Tuning a minibinder against transthyretin-like protein 46

The target was transthyretin-like protein 46 from Trichinellida, possibly a single domain of it: MLLHFTGVLFFIFSTTVHCDLQRVIVKGKLMCGDKPAANIALKLVDIDIGSDDVLDKKTTDKEGNFIVDGKTSEMTNIDPILKIYHDCVDYLPCQRRWKIKIPKQYINHEGSKNLKIMDLGTWNLEAHLKEDINCF

The starting binder was a helical miniprotein of 82 residues: NVIKIMAQFIQQFASLLVNLDELSAEEKKKSLEKAFKKHLKSKGIDFDKYKDKFKKYLDEAEEKVESFEDAKEFAKRILKEQ

Co-folded model of the target and the binder:
């Protein structure tokens, strides 16, 4: 009677959850009118229930260039978003937040040999997008 | 210099078209046109001189651009046509 229960416990403990390493790389150059948009905060996040997971955090350099490069390991495909925080056109101490959805073809899965980089090119923050505003 | 500025706004529009679903193509065109007009005004340049060309490039980008890479190549073609 005791010998029959040991095998069942072994199988239950042997089941594993398979996670997939997922990497997202986004690069670009931000401008504010004629000038490079330096020190612009960027966050690459994975949208999750309850709260977003931050995959990478960067600021633009003196020329307005940036690269975000984030990795995570999850059971299902991530929902990556690039958040851009800027005050390019504000007359008050206000900060605007752009949320840019990352298409799924730019999610690099484990074993990929041809890394896909989402290259925005040059974007001007004077363009108005649908955005959240935070004023002090 | 105006043509370079125009190409950058067109590239941005085309990139948003293939990436950002929250706004219609029409809303994106209006936003980028307004930004381009404001940029030219700040430099003392008459937007009306470039309005029709800018609108034509927006419409062409909407028809032809399918990727971020296409948006960059389209902008290069705008610069080359000058």
């Amino acid at each position: 009677m005791l010998l029959h229960f040991t095998g069942v416990l072994f199988f239950i403990f042997s089941t594993t959850v398979h996670c997939d390493l997922q990497r997202v790389i986004v690069k670009g150059k931000l401008m504010c009118g004629d000038k490079p948009a330096a020190n612009i905060a960027l966050k690459l996040v994975d949208i999750d229930i309850g709260s977003d997971d931050v995959l990478d955090k960067k600021t633009t350099d003196k020329e307005g260039n940036f690269i975000v490069d984030g990795k995570t390991s999850e059971m299902t495909n991530i929902d990556p978003i690039l958040k851009i925080y800027h005050d390019c056109v504000d007359y008050l101490p206000c900060q605007r937040r752009w949320k840019i959805k990352i298409p799924k073809q730019y999610i690099n899965h484990e074993g990929s040999k041809n890394l896909k980089i989402m290259d925005l090119g040059t974007w001007n923050l004077e363009a108005h997008l649908k955005e959240d505003i935070n004023c002090f | 210099n105006v043509i370079k500025i125009m190409a950058q706004f067109i590239q941005q529009f085309a990139s948003l078209l293939v990436n950002l679903d929250e706004l219609s193509a029409e809303e994106k065109k209006k936003s980028l046109e307004k930004a381009f007009k404001k940029h030219l005004k700040s430099k003392g340049i008459d937007f009306d001189k470039y309005k029709d060309k800018f609108k034509k490039y927006l419409d062409e980008a909407e028809e032809k651009v399918e990727s971020f890479e296409d948006a960059k190549e389209f902008a290069k073609r705008i610069l080359k046509e000058q």

The site on the target centred on strand residues Trp123 and Asn124. Beyond them ran a loop from Glu126 to Lys130, while Ile100, Pro103, Tyr106, Met118 and Leu120 offered hydrophobic surface and Asp34 a negative charge. Nothing here was measured; every structure and every effect on binding was predicted. Each mutant was compared with its parent, the best design up to that point.

Leu23 to Val probably made no difference to binding. In a binder loop, the leucine had rested against the target's Leu129 and Lys130, whereas the shorter valine only grazed Lys130. That packing seemed to contribute little, and the parent stayed.

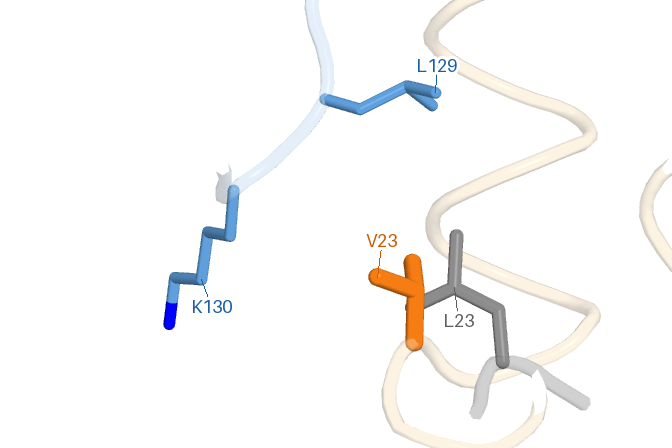
Leu23 to Val beside target Leu129 and Lys130, with the old side chain gray, the new one orange and target residues blue. The close-ups each come from a single predicted structure, whose polar contacts are dashed; the discussion ignores those that don't recur across predictions.

In the Gln11 to Val mutant, the predicted interaction was weakened. This helix 1 glutamine only brushed target Leu120, Gly121 and Thr122, and valine made no lasting contact. So small a change hardly explained the result, although valine's poor fit in helices may have mattered.

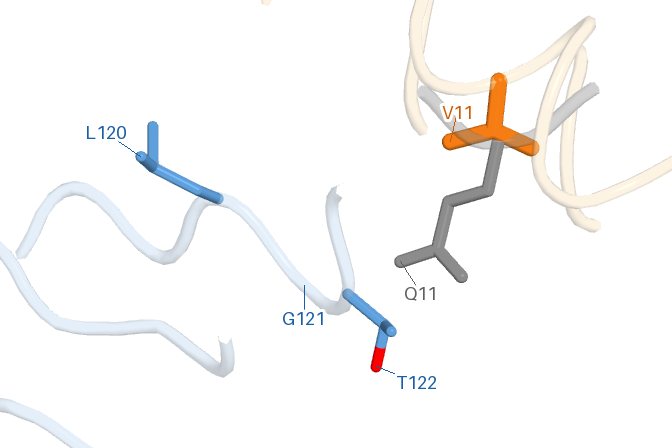
Gln11 to Val near target Leu120, Gly121 and Thr122.

With Leu32 to Met and His39 to Glu together in helix 2, modelled binding came out about equal to the parent's. Methionine lay against target Ala127 as leucine had. Glutamate still touched target Asp34 but lost histidine's hydrogen bond to it and the contact with target Gly33. The pair was tolerated but not kept.

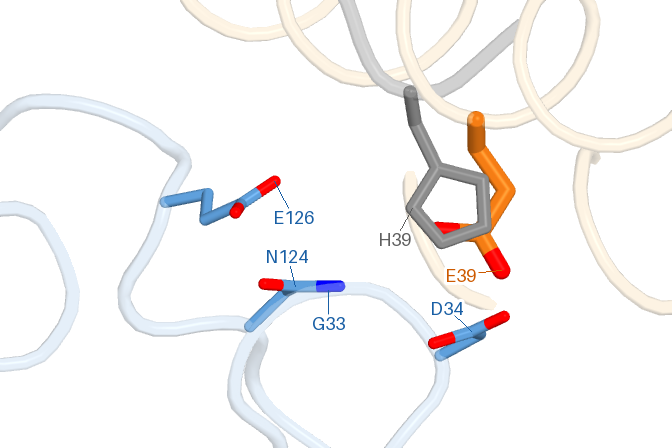
His39 to Glu with target Gly33, Asp34, Asn124 and Glu126.

When the binder carried Gln12 to Tyr, its expected affinity fell. From helix 1, glutamine had packed against target Trp123 and Asn124 and hydrogen-bonded to the Asn124 backbone. Tyrosine kept Trp123 and reached target Trp98, Ala127 and His128, but gave up that bond, and binder Leu16 and Ala35 lost packing. The new contacts apparently could not repay the disruption.

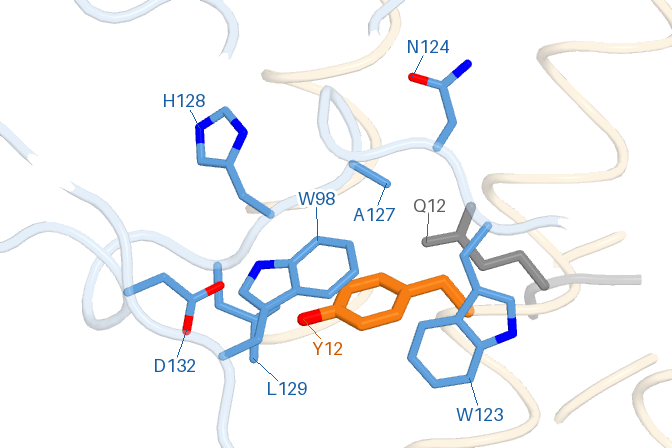
Gln12 to Tyr among target Trp98, Trp123, Asn124, Ala127 and His128.

Following Phe9 to His and Lys76 to Glu, predicted affinity increased. In helix 1, phenylalanine had simply leaned on target Asn124, whereas histidine hydrogen-bonded to it, plausibly a better match for a polar amide. Position 76, in helix 4, had no stable target contact before or after. Neither replacement could be credited alone, and both entered the new parent.

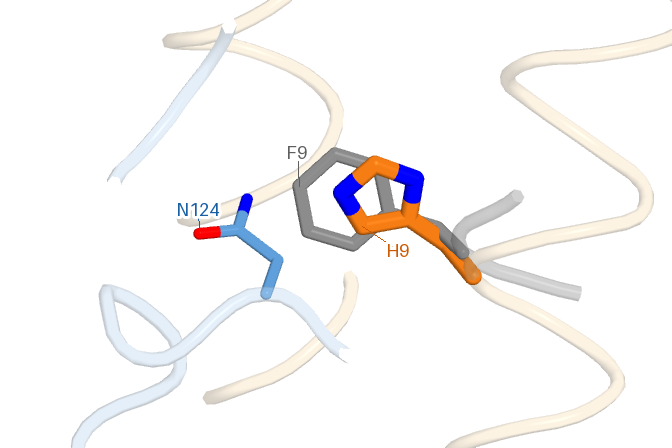
Phe9 to His beside target Asn124.

Once Ala35 to Leu was made, the modelled interaction was badly undermined. The helix 2 alanine had sat against target Ala127. Leucine also reached target Asn124 and Glu126, but binder His9 lost its hydrogen bond, and binder Leu32 and Lys38 lost packing. The extra bulk probably pushed these neighbours off the target.

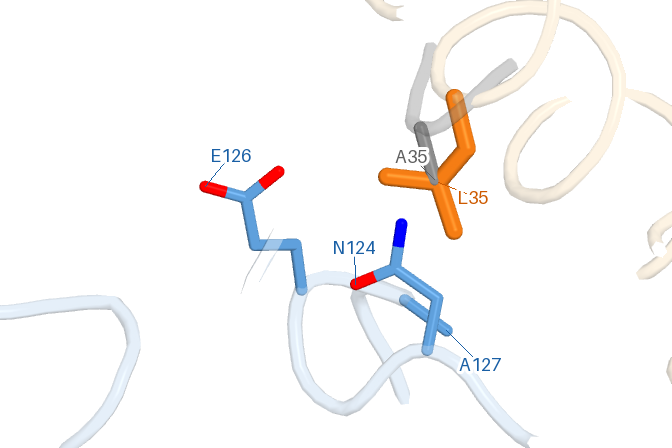
Ala35 to Leu against target Asn124, Glu126 and Ala127.

Lys38 to Arg probably impaired binding severely. Both side chains packed against target Glu126 and formed a salt bridge with it, so the local contacts gave no explanation. Further along helix 2, binder Ser42 lost its hydrogen bond to target Asp34 and binder Lys43 its packing there, perhaps reflecting a shift of the helix.

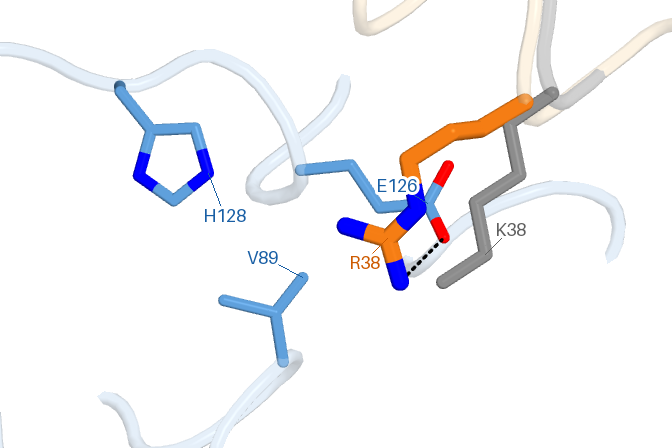
Lys38 to Arg with target Val89, Glu126 and His128.

In the Phe68 to Asn mutant, the computed interaction was greatly weakened. The helix 4 ring had covered target Tyr106, Met118, Asp119 and Leu120, which asparagine scarcely reached, and the hydrogen bond from binder His9 also disappeared. A small polar group seemed ill suited to this mostly hydrophobic patch.

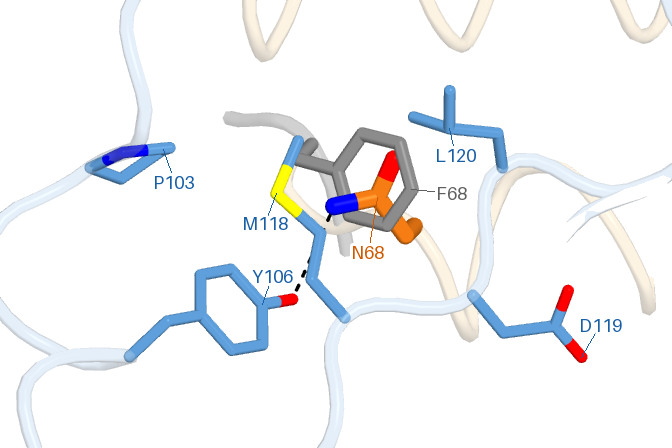
Phe68 to Asn facing target Tyr106, Met118, Asp119 and Leu120.

With Ala35 to Lys, predicted binding came out far weaker than the parent's. The binder could not be placed reliably, so its contacts were unknown. Together with the leucine result, this suggested little spare room opposite target Ala127.

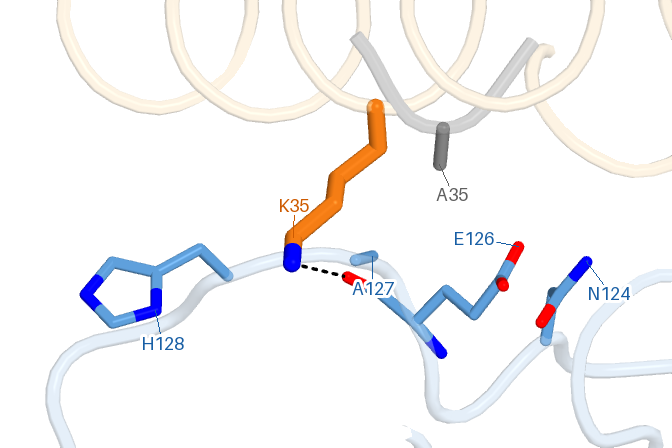
Ala35 to Lys with target Asn124, Glu126, Ala127 and His128.

When the binder carried Lys38 to His, its expected affinity fell sharply. Histidine still touched target Glu126, but a hydrogen bond replaced the salt bridge, and binder His9 lost its bond to target Asn124. Since arginine had kept the charge and also fared badly, lysine's slim, flexible shape may have mattered too.

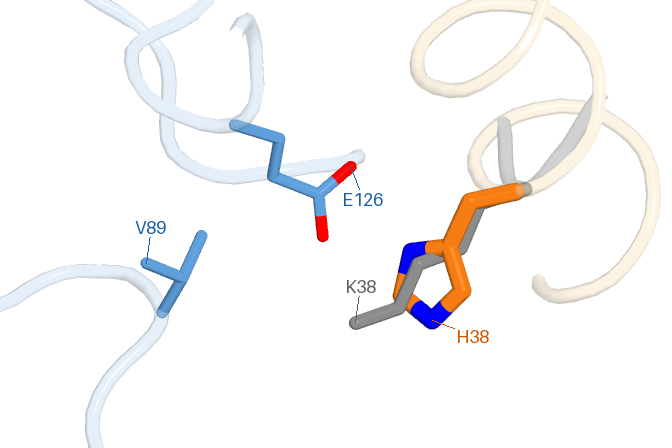
Lys38 to His near target Val89 and Glu126.

Following Glu69 to Leu, computed affinity decreased steeply. The helix 4 glutamate had hydrogen-bonded to target Gln105 and Tyr106 while resting on the tyrosine. A leucine side chain cannot accept hydrogen bonds, and this one only skimmed Tyr106, which likely accounted for the drop.

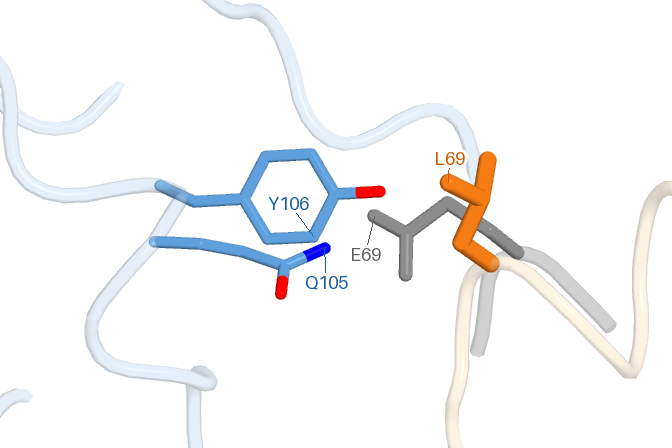
Glu69 to Leu beside target Gln105 and Tyr106.

Once His9 to Tyr and Glu69 to Arg were made, the predicted interaction was much weaker. Tyrosine kept a hydrogen bond to target Asn124 and added packing, while arginine lost hold of target Gln105 and Tyr106. Position 69 was the likelier cause, given the leucine mutant there, but the two effects were not separated.

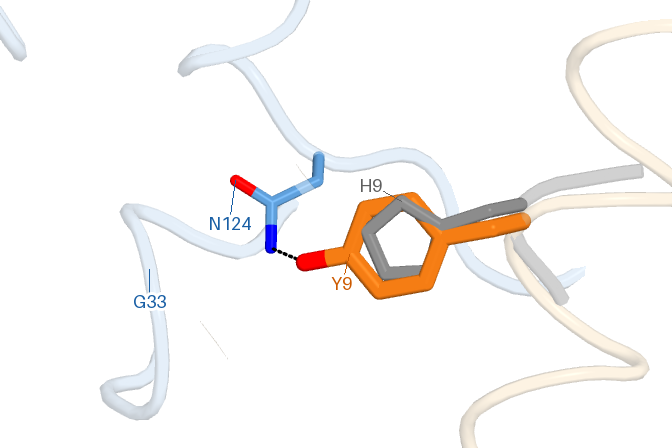
His9 to Tyr with target Gly33 and Asn124.

Gln12 to Ser probably did great harm to binding. No trustworthy model of the complex emerged, leaving the cause uncertain. Serine may have been too short to reach the backbone of target Asn124, forfeiting the same bond that tyrosine had lost at this position.

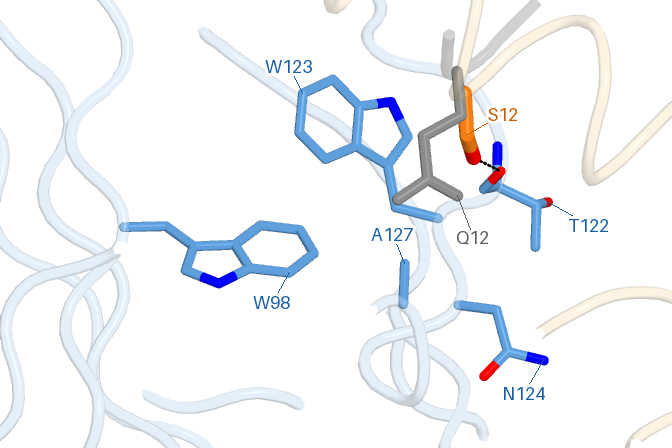
Gln12 to Ser near target Thr122, Trp123 and Asn124.

In the Leu16 to Tyr mutant, the modelled interaction was strengthened. This helix 1 tyrosine retained leucine's packing against target Trp123 and Leu129, extended it to Ala127, and hydrogen-bonded to that alanine's backbone. These gains apparently outweighed a lost salt bridge between binder Asp21 and target Lys101, perhaps helped by a new one between binder Lys72 and target Asp119. The mutant became the parent.

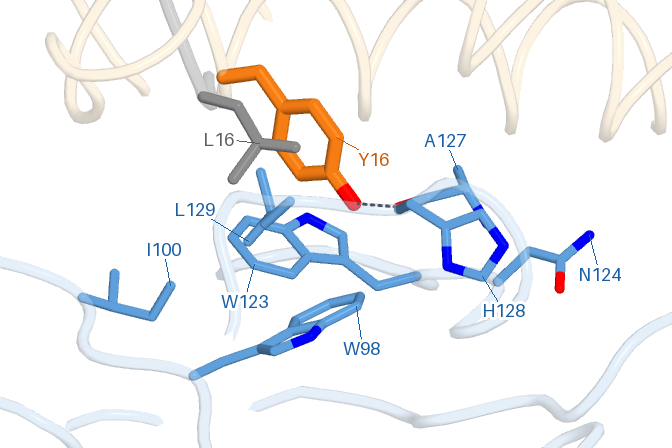
Leu16 to Tyr among target Trp123, Ala127 and Leu129.

With Leu20 to Gln, predicted binding came out level with the parent's. Neither residue at this binder loop position held a consistent target contact in this comparison, which fitted the neutral result. Leucine was retained.

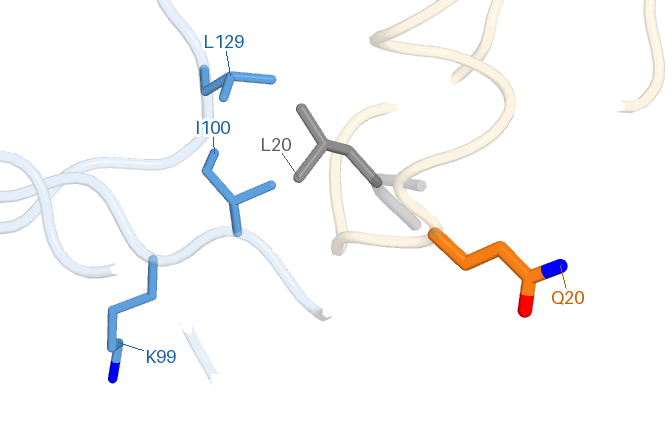
Leu20 to Gln near target Lys99, Ile100 and Leu129.

When the binder carried Asn19 to Leu, its expected affinity rose. At the end of helix 1, asparagine had hydrogen-bonded to the backbone of target Lys101. Leucine instead nestled among target Ile100, Pro103, Met118 and Trp123. Covering that hydrophobic cluster was presumably worth more than the bond, and the replacement was kept.

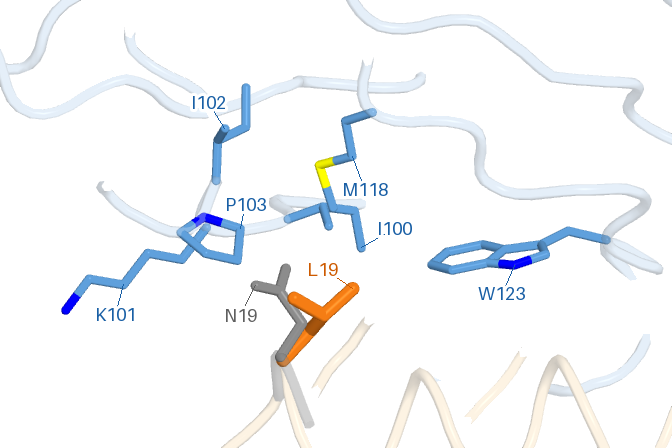
Asn19 to Leu among target Ile100, Lys101, Pro103, Met118 and Trp123.

The best design overall combined Phe9 to His, Leu16 to Tyr, Asn19 to Leu and Lys76 to Glu. It was predicted to bind far better than the start, with a confidently modelled interface. Its sequence was: NVIKIMAQHIQQFASYLVLLDELSAEEKKKSLEKAFKKHLKSKGIDFDKYKDKFKKYLDEAEEKVESFEDAKEFAERILKEQ

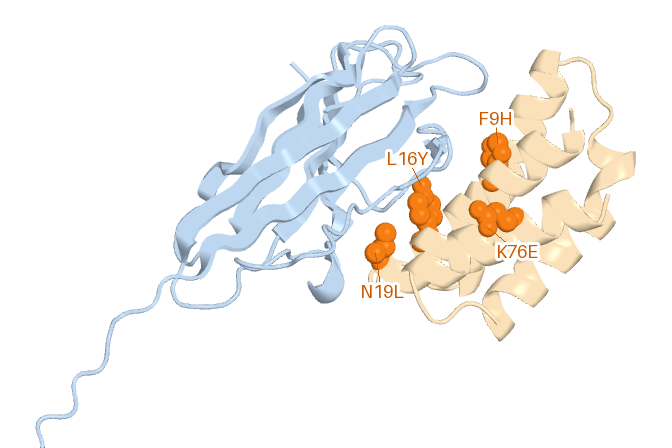
The final complex, with the target pale blue, the binder pale orange and side chains that differ from the start as orange spheres.

For this target, the predictions favored a helix 1 that combined hydrophobic packing around target Trp123 with well-placed hydrogen bonds. Binder Leu19 covered the nonpolar cluster, Tyr16 and Gln12 both packed and bonded to the target backbone, and His9, introduced only alongside Glu76, gave target Asn124 a polar partner. In helix 2 they favored a small residue at 35 and lysine specifically at 38, facing target Glu126. In helix 4 they favored a large hydrophobic ring at 68 and a hydrogen bond acceptor such as glutamate at 69, next to target Gln105 and Tyr106.

Binder positions 20, 23, 32 and 39 tolerated the replacements tried. The predictions argued against valine at 11, a much larger or smaller residue at 12, bulk at 35, even a conservative swap at 38, a small polar residue at 68, and losing the hydrogen bonds at 69.